YedF is a bacterial sulfurtransferase-like protein associated with selenium metabolism. The site considered here combined helices, strand edges and loops, with several exposed arginines set among acidic and small nonpolar residues.

Target sequence: MKTIDCRGLACPGPVIQTKKQMEEMGPGTTFALEVDSKAGRENVLRFARGKGGAVRVENLEGNTFRLTITSPQQTLSGAARPSAAVFITSDRLGRGDDKLGAILMEGFISTLVEQDTAPDMILMMNSGVRLAVEDSPVLGSLRALVDRGCEILVCGTCLDFFSLKDKLGVGVVSNMFDIQAALLKASTVIRP

The starting design was an 85-residue minibinder: SERIERILERMERLLEEMEEEYAEEPEELANVERMKRILGRGPVDDRALERLQRRLAYVGPEEDEELAELFIEALNELVAARAAQ

Modelled complex:
């Protein structure tokens, strides 16, 4: 069984190597990959599982994690692509007055709940991650969108920067690679 | 089909086990509950399978992933069984 050493690689290095290896070896194949951080372990685990891969994790000495990844025999064809993604990079809508921008962003999100069609994904980076935390005025609206099938991915690095990771109230912690993949797959990207 | 129904029943049992396993972990429990809603809403189509696959990527504590792995195996069997139809 092939083992790929990704210790010392910064994000998104381990995920990129996982993607490459899964594609090169093909369906039903197994390989191992080693990372040296919990963040790297989680990012690789989420990526591989997101591709249908079975993953077993071993905690080794020296803060090393080995992930054994088996690619599925059959993958989803991709026929169910996201049709609309909302890419939120600020807690204010547009440029201009900060008070109006904050009011408009709150309105934009709360009004999405009332639309007949919810977006397939909401992707949050930079100060936009503040909208997904426990004391956000739009937390209820975002939760309602999740209940309707919307997936919300929130940049983990951004949450760390603002010291908000422990306060995430909706969505899942994600990363630049997964957020970019979602944006590239979307038929329509809305950036308020 | 009978094979698909058996796989779905196994997936339901696994989600119930995950609820018990993650009872004291609110974020994990909430994600499992979302997966139960996806699975129970009606006929499972490609959109539902994609949503289950993505949400599963965020299930499981660092140290115990056996239930998540069994669910992935069942999900992959379901994908294969539907493709054979």
């Amino acid at each position: 069984m092939k083992t790929i050493d990704c210790r010392g690689l910064a994000c998104p290095g381990p995920v990129i190597q996982t993607k490459k290896q899964m594609e090169e070896m093909g369906p039903g194949t197994t390989f191992a990959l080693e990372v040296d951080s919990k963040a790297g372990r989680e990012n690789v685990l989420r990526f591989a599982r997101g591709k249908g891969g079975a993953v077993r994790v071993e905690n080794l000495e020296g803060n090393t994690f080995r992930l054994t990844i088996t690619s599925p025999q059959q993958t989803l064809s991709g026929a169910a692509r996201p049709s609309a993604a909302v890419f939120i990079t600020s807690d204010r809508l547009g440029r201009g007055d900060d008070k109006l921008g904050a009011i408009l962003m709150e309105g934009f999100i709360s009004t999405l709940v009332e639309q007949d069609t919810a977006p397939d994904m909401i992707l949050m980076m930079n100060s936009g991650v503040r909208l997904a935390v426990e004391d956000s005025p739009v937390l209820g609206s975002l939760r309602a969108l999740v209940d309707r099938g919307c997936e919300i991915l929130v940049c983990g690095t951004c949450l760390d920067f603002f010291s908000l990771k422990d306060k995430l109230g909706v969505g899942v912690v994600s990363n630049m690679f997964d957020i970019q993949a979602a944006l590239l797959k979307a038929s329509t990207v809305i950036r308020p | 089909s009978e094979r698909i129904e058996r796989i779905l029943e196994r997936m339901e049992r696994l989600l119930e086990e995950m609820e018990e396993e993650y009872a004291e972990e609110p974020e994990e429990l909430a994600n499992v509950e979302r997966m139960k809603r996806i699975l129970g809403r009606g006929p499972v189509d490609d959109r539902a399978l994609e949503r289950l696959q993505r949400r599963l990527a965020y299930v499981g504590p660092e140290e115990d992933e056996e239930l998540a792995e069994l669910f992935i195996e069942a999900l992959n069997e379901l994908v294969a069984a539907r493709a054979a139809q």

The binder's third helix lay against target Arg46, Gly50 and Glu151, and its fourth ran past target Arg49, Ala54 and Leu76. All structures and binding outcomes here were computed, not measured. Each variant was built on the running best, the most favorable design up to that point.

## Variant 1

The Ala57Lys/Gly60Ala/Val79Ile variant was predicted to gain a great deal of strength over the starting design. In the third helix, Ala57 had touched only target Arg46. Lys57 lay along target Arg46, Arg49 and Gly50 and formed a salt bridge with target Glu151, using both its hydrocarbon stem and its charged tip. Loop position 60 made no steady contact before or after, and Ile79 in the fourth helix kept valine's contacts with target Gln74 and Leu76.

The binder also shifted. Its Arg54, Arg55 and Leu56 gained hydrogen bonds to target Gly149, Val146 and Arg49, respectively, while salt bridges to target Asp120 and Lys185 and a contact with target Val146 were lost. This comparison alone could not divide the credit, and all three substitutions were carried forward.

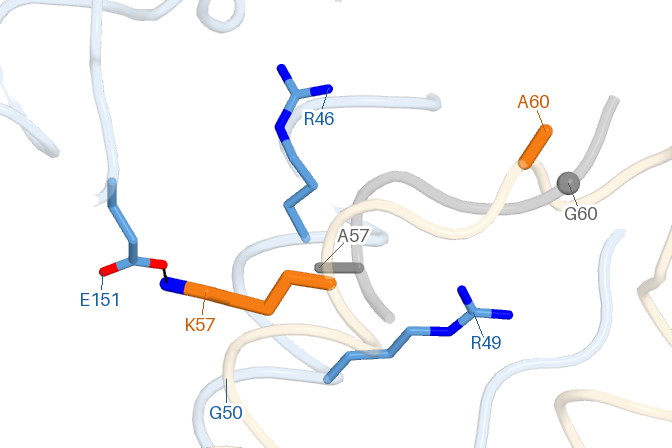
Ala57Lys and Gly60Ala near target Arg46, Arg49, Gly50 and Glu151, with old side chains in gray, new ones in orange and target residues in blue. These views use one predicted model apiece and draw its polar contacts as dashes; the text goes by what most predictions agree on, which may be fewer bonds.

## Variant 2

The Glu69Asp variant was predicted to bind the target worse. Glu69, in the fourth helix, had rested on target Ala54 and Arg56. Aspartate, one carbon shorter, gave up those contacts for a salt bridge with target Arg49. The new charge pair apparently did not repay the lost packing against the strand, and Glu69 stayed.

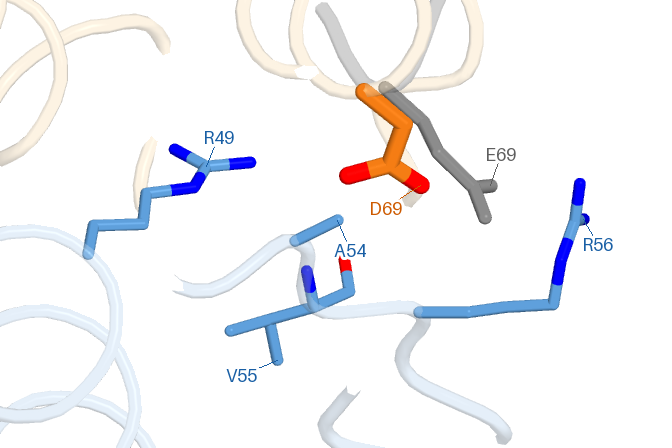
Glu69Asp beside target Arg49, Ala54, Val55 and Arg56.

## Variant 3

With Arg54Gln/Ile72Glu present, the binder's predicted hold on the target loosened sharply, and no reliable pose emerged. Arg54 had paired with target Glu151 and donated a hydrogen bond to the backbone of target Gly149. Ile72, in the fourth helix, had nestled against target Arg49 and Ala54. One substitution removed a useful charge and the other put a charge into a packing position, so either could have done the damage.

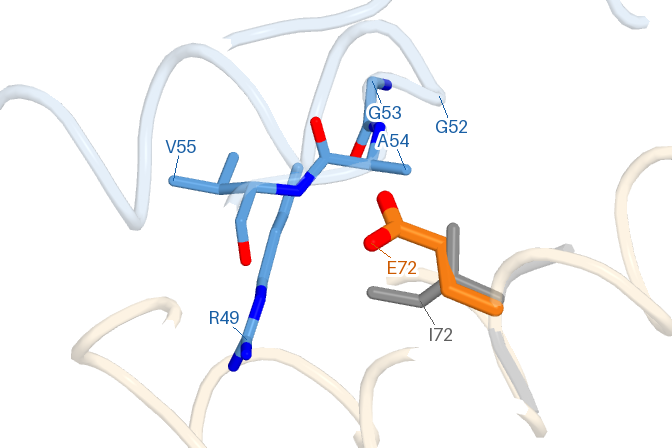
Ile72Glu, overlaid on the earlier pose, near target Arg49, Gly52, Gly53, Ala54 and Val55.

## Variant 4

The model indicated that Lys57Val greatly weakened the interface, leaving the binder without a credible placement. Valine is short, uncharged and a poor helix former. It probably could neither cover the stretch from target Arg46 to Gly50 nor replace lysine's salt bridge with target Glu151.

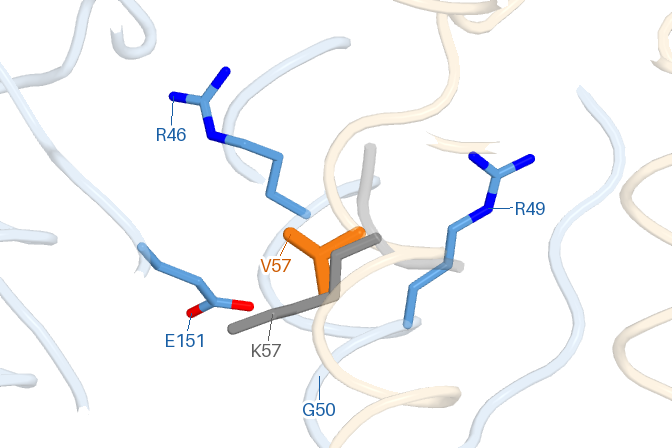
Lys57Val beside target Arg46, Arg49, Gly50 and Glu151.

## Variant 5

Ile72Gln yielded a binder expected to grip the target far less firmly than the running best. No dependable pose was found. Because the substitution stood alone, it showed that even an uncharged polar replacement was costly here. The methyl group of target Ala54 and the stem of target Arg49 likely favored isoleucine's nonpolar surface.

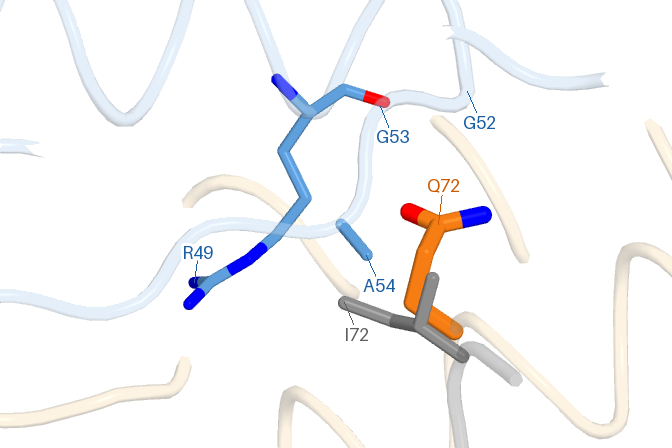
Ile72Gln beside target Arg49, Gly52, Gly53 and Ala54.

## Variant 6

As for Lys57Ala, the binder ended up with much weaker predicted binding. Alanine still touched target Arg46 and Arg49 but lost target Gly50 and Glu151. The binder shifted, and the three hydrogen bonds gained in the first variant disappeared. New contacts, including a salt bridge from binder Arg55 to target Glu151, did not compensate.

This reversion isolated Lys57, since Ala60 and Ile79 remained. Alanine suits helices, so the loss pointed to lysine's reach and charge, which seemed to seat the whole third helix.

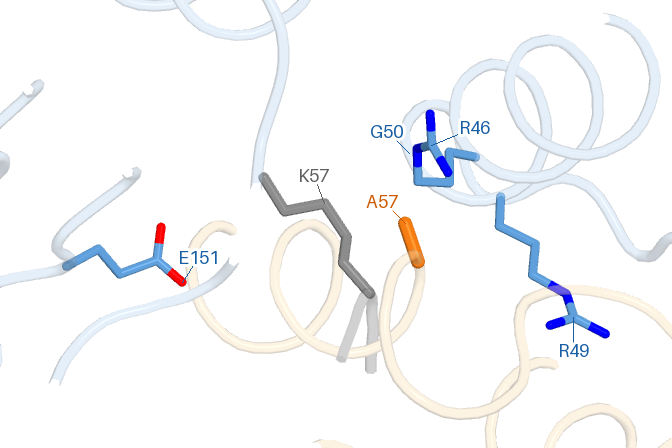
Lys57Ala beside target Arg46, Arg49, Gly50 and Glu151.

## Variant 7

The modelled interaction of the Pro61Gly variant lost strength against the running best. Pro61, in the loop between the third and fourth helices, had leaned on target Leu45, which glycine only grazed. Binder Arg47 gained a salt bridge with target Asp120, and binder Gln53 reached target Gly50, but the lost nonpolar contact or a looser loop may have outweighed both. The substitution was not kept.

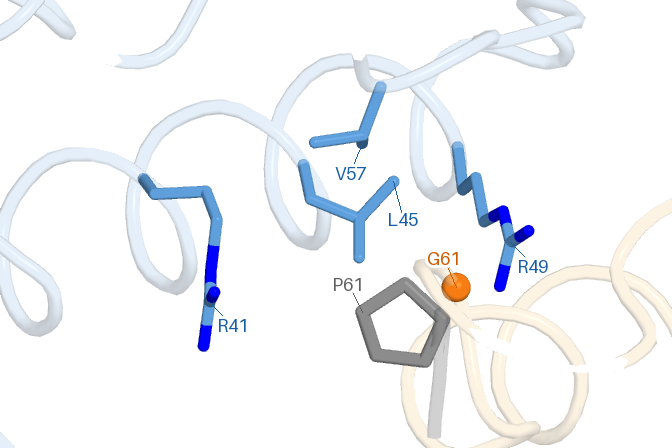
Pro61Gly near target Arg41, Leu45, Arg49 and Val57.

## Variant 8

The Glu50Asn/Glu65Gln/Ile72Gln variant was computed to bind far worse and had no trustworthy pose. Glu50 had only brushed target Leu76 and Arg81, and Glu65 had made no steady contact. Ile72Gln had already caused a comparable loss alone, so this result said little about the other two substitutions.

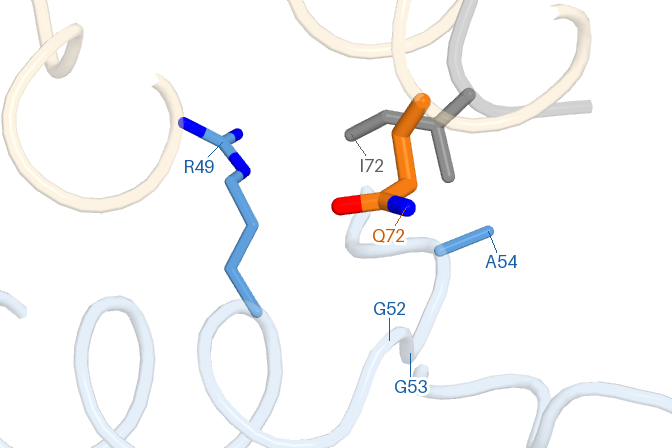
Ile72Gln among target Arg49, Gly52, Gly53 and Ala54.

## Variant 9

With Arg41Lys/Pro61Gly/Glu65Gln in its loops, the binder's hold was expected to loosen. Binder position 41 had no steady contact in either form. Gly61 again lost proline's packing against target Leu45, while Gln65 newly met target Arg56 and Val57, hydrogen-bonding to the latter's backbone.

Elsewhere, binder Arg34 gained contact with target Val146, but binder Arg54 lost its bond to target Gly149 and binder Asn76 left target Pro72. The outcome resembled that of Pro61Gly alone, and the running best stood.

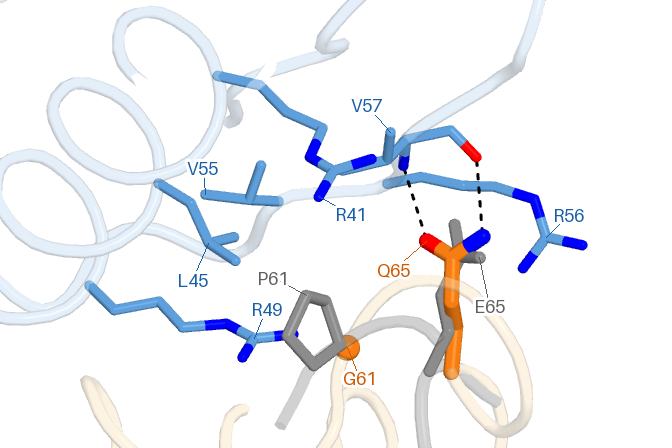
Glu65Gln and Pro61Gly near target Arg41, Leu45, Arg49, Arg56 and Val57.

## Variant 10

According to the model, Arg47Glu/Glu62Leu severely weakened the interface, and no pose could be trusted. Binder Arg47 had lain against target Arg81 despite their like charges, so a glutamate there might have looked attractive. Binder Glu62 had made only slight contact with target Arg41. These contacts did not explain so large a loss.

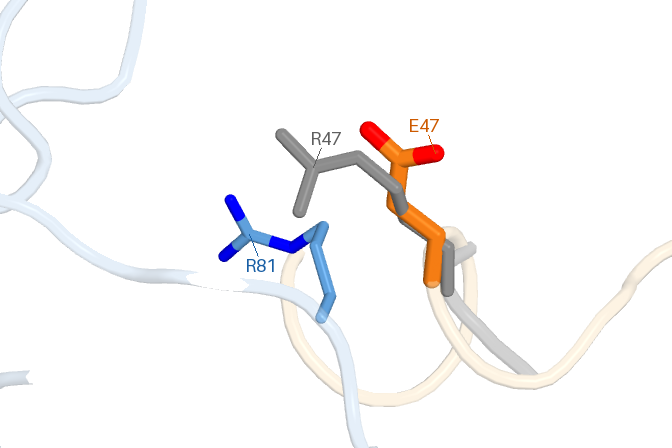
Arg47Glu, overlaid on the earlier pose, beside target Arg81.

## Variant 11

Gln53Leu gave a binder with a far weaker predicted grip and no convincing pose. Gln53, in the third helix, had rested against target Gly52. A glycine leaves its polar backbone exposed, which may suit a slender amide better than a branched hydrocarbon.

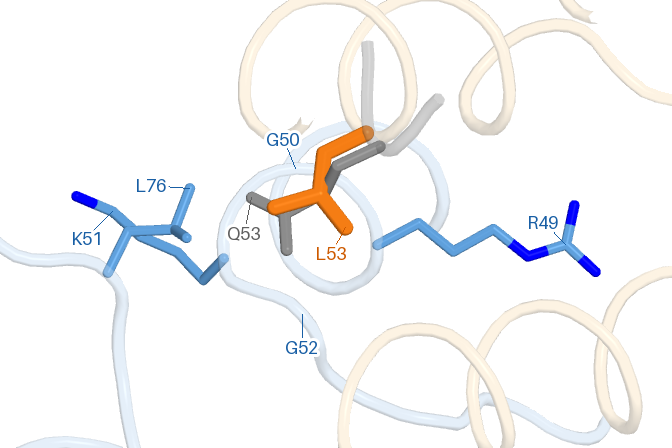
Gln53Leu near target Arg49, Gly50, Lys51, Gly52 and Leu76.

## Variant 12

With Pro61Gly/Glu73Arg, the binder ended up binding better in the prediction. Gly61 only skimmed target Leu45 and Val57. In the fourth helix, Glu73 had scarcely reached target Ala54, whereas the longer Arg73 packed against it and hydrogen-bonded to target Thr70.

Pro61Gly alone had been unfavorable on the same background, so the gain most likely came from Arg73. Both substitutions were carried into the new running best.

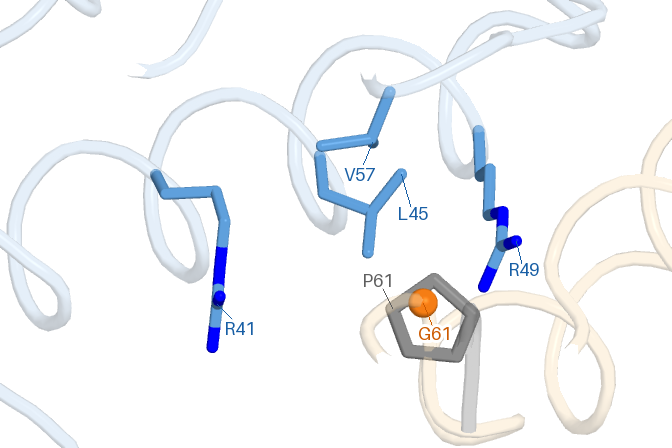
Pro61Gly with target Arg41, Leu45, Arg49 and Val57.

## Variant 13

The Ala60Tyr/Glu65Phe variant lost much of the running best's computed strength, and its placement became uncertain. In the current design, Ala60 lightly touched target Arg49 and Glu65 lay against target Val57. Two aromatic rings may have crowded this loop against the target, though their effects could not be separated.

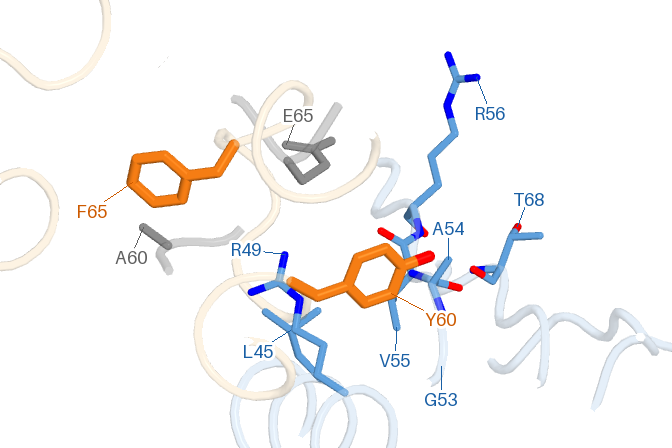
Glu65Phe and Ala60Tyr, overlaid on the earlier pose, near target Leu45, Arg49, Ala54, Val55 and Arg56.

## Variant 14

The Leu49Phe/Glu62Asp/Ile72Leu variant was predicted to bind far worse, with no reliable pose. Binder Leu49 had contacted target Leu76, Glu62 had by now formed a salt bridge with target Arg41, and Ile72 had sat on target Arg49 and Ala54. Each substitution kept its broad chemical class but changed size or branching. Shape therefore seemed to matter at one or more of these positions.

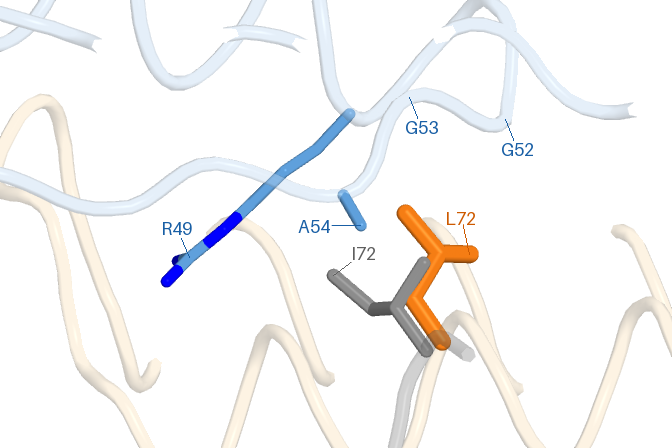
Ile72Leu, overlaid on the earlier pose, beside target Arg49, Gly52, Gly53 and Ala54.

## Variant 15

Once Arg47Lys/Arg55Glu/Glu62Met was present, the modelled hold loosened greatly and no clear pose remained. Lysine preserved the positive charge near target Arg81. Glutamate at 55 could not donate arginine's hydrogen bond to the backbone of target Val146, and methionine at 62 could not form a salt bridge with target Arg41. Either loss was a plausible cause.

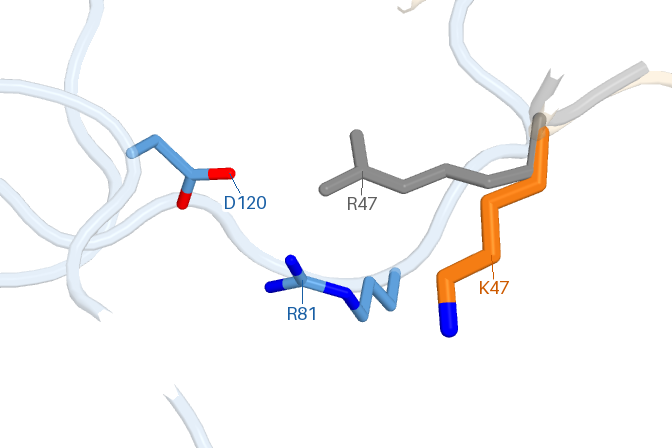
Arg47Lys, overlaid on the earlier pose, near target Arg81 and Asp120.

## Variant 16

The model suggested that Arg37Lys/Glu50Lys/Glu69Ser weakened the interface by a wide margin. In the second helix, position 37 lost its faint contact with target Asp147, while position 50 still only brushed target Leu76. Glu69 had packed against target Val55 and Arg56, but serine hardly reached the strand. Binder Arg51 gained a hydrogen bond to the backbone of target Arg148, and binder Arg54 lost one to that of target Asp120.

The result agreed with the earlier cost of shortening Glu69, although serine was not tested alone.

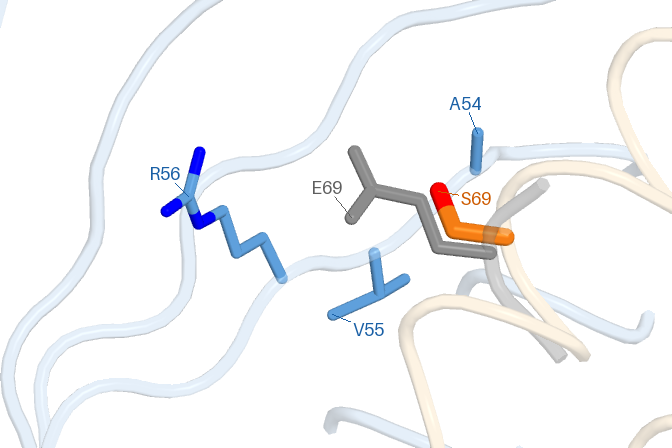
Glu69Ser beside target Ala54, Val55 and Arg56.

## Variant 17

Arg34Phe yielded a binder predicted to grip the target more firmly than the running best. Arg34, in the second helix, had formed a salt bridge with target Asp147. Phenylalanine instead settled on target Gly149, and binder Arg37 gained a hydrogen bond to the backbone of target Asp147.

A flat ring can lie close against a glycine, and that fit, together with the new bond, was probably worth more than the salt bridge. Phe34 was carried forward.

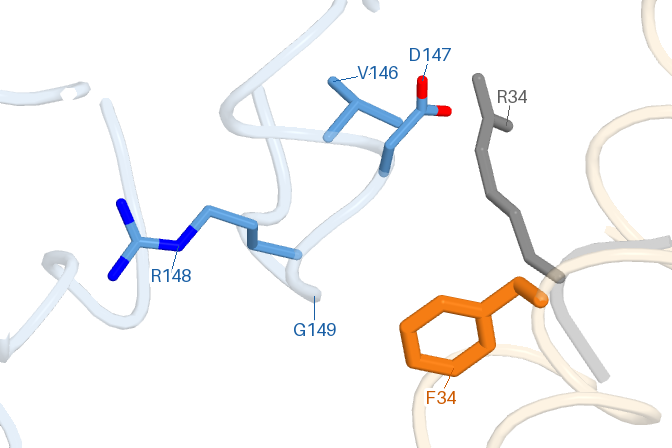
Arg34Phe beside target Val146, Asp147, Arg148 and Gly149.

## Variant 18

As for Ala60Ser/Glu63Asp/Arg73Lys, predicted binding ended up about the same as before. Ser60, like alanine, just grazed target Arg49. Loop residue Glu63 had skimmed target Val57, whereas Asp63 met target Glu58 and Asn59 and hydrogen-bonded to the latter's backbone. Lys73 kept the contact with target Ala54 but lost the bond to target Thr70, and binder Arg47 no longer packed against target Arg81. Gains and losses may have cancelled, and the substitutions were not kept.

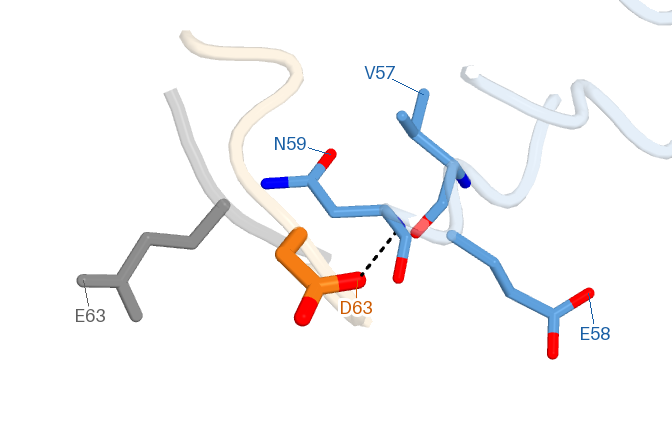
Glu63Asp beside target Val57, Glu58 and Asn59.

## What the target wants from a binder

The best design overall was variant 17, which carried Arg34Phe/Ala57Lys/Gly60Ala/Pro61Gly/Glu73Arg/Val79Ile. It had a confidently modelled interface and was predicted to bind far better than the starting design.

Final sequence: SERIERILERMERLLEEMEEEYAEEPEELANVEFMKRILGRGPVDDRALERLQRRLKYVAGEEDEELAELFIRALNELIAARAAQ

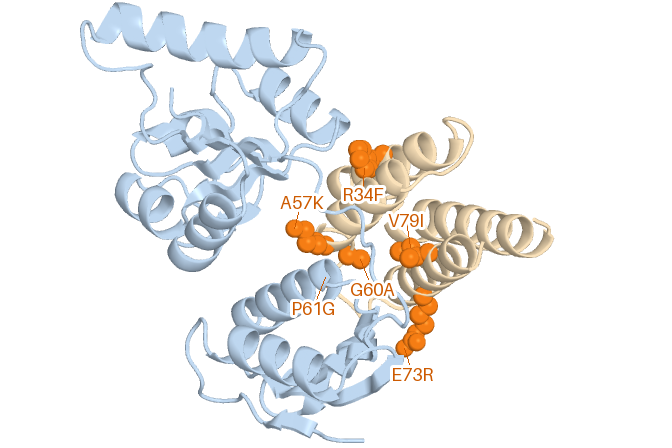
The final complex, with the target in pale blue, the binder in pale orange and side chains that differ from the start as orange spheres.

The predictions favored an interface carried by the binder's third and fourth helices. Single substitutions supported a long, positive lysine at 57 reaching target Glu151, a nonpolar isoleucine at 72 against target Arg49 and Ala54, glutamine at 53 beside target Gly52, and a full-length glutamate at 69 along the target strand. They also favored phenylalanine at 34, in the second helix, over target Gly149.

Less directly, the predictions supported a long, positive side chain at 73 against target Ala54, and arginines at 54 and 55 bonding to the target backbone. Gly61 was probably a passenger, since proline fared better when the two were compared alone.

The changes to avoid were shortening 57 or 69, making 72 polar, and placing leucine at 53. Aromatic residues at 60 and 65 together, and every combination that replaced Glu62, also fared badly, though no single substitution could be blamed. A new salt bridge did not by itself improve predicted binding, which tended to favor side chains that also packed closely against the target.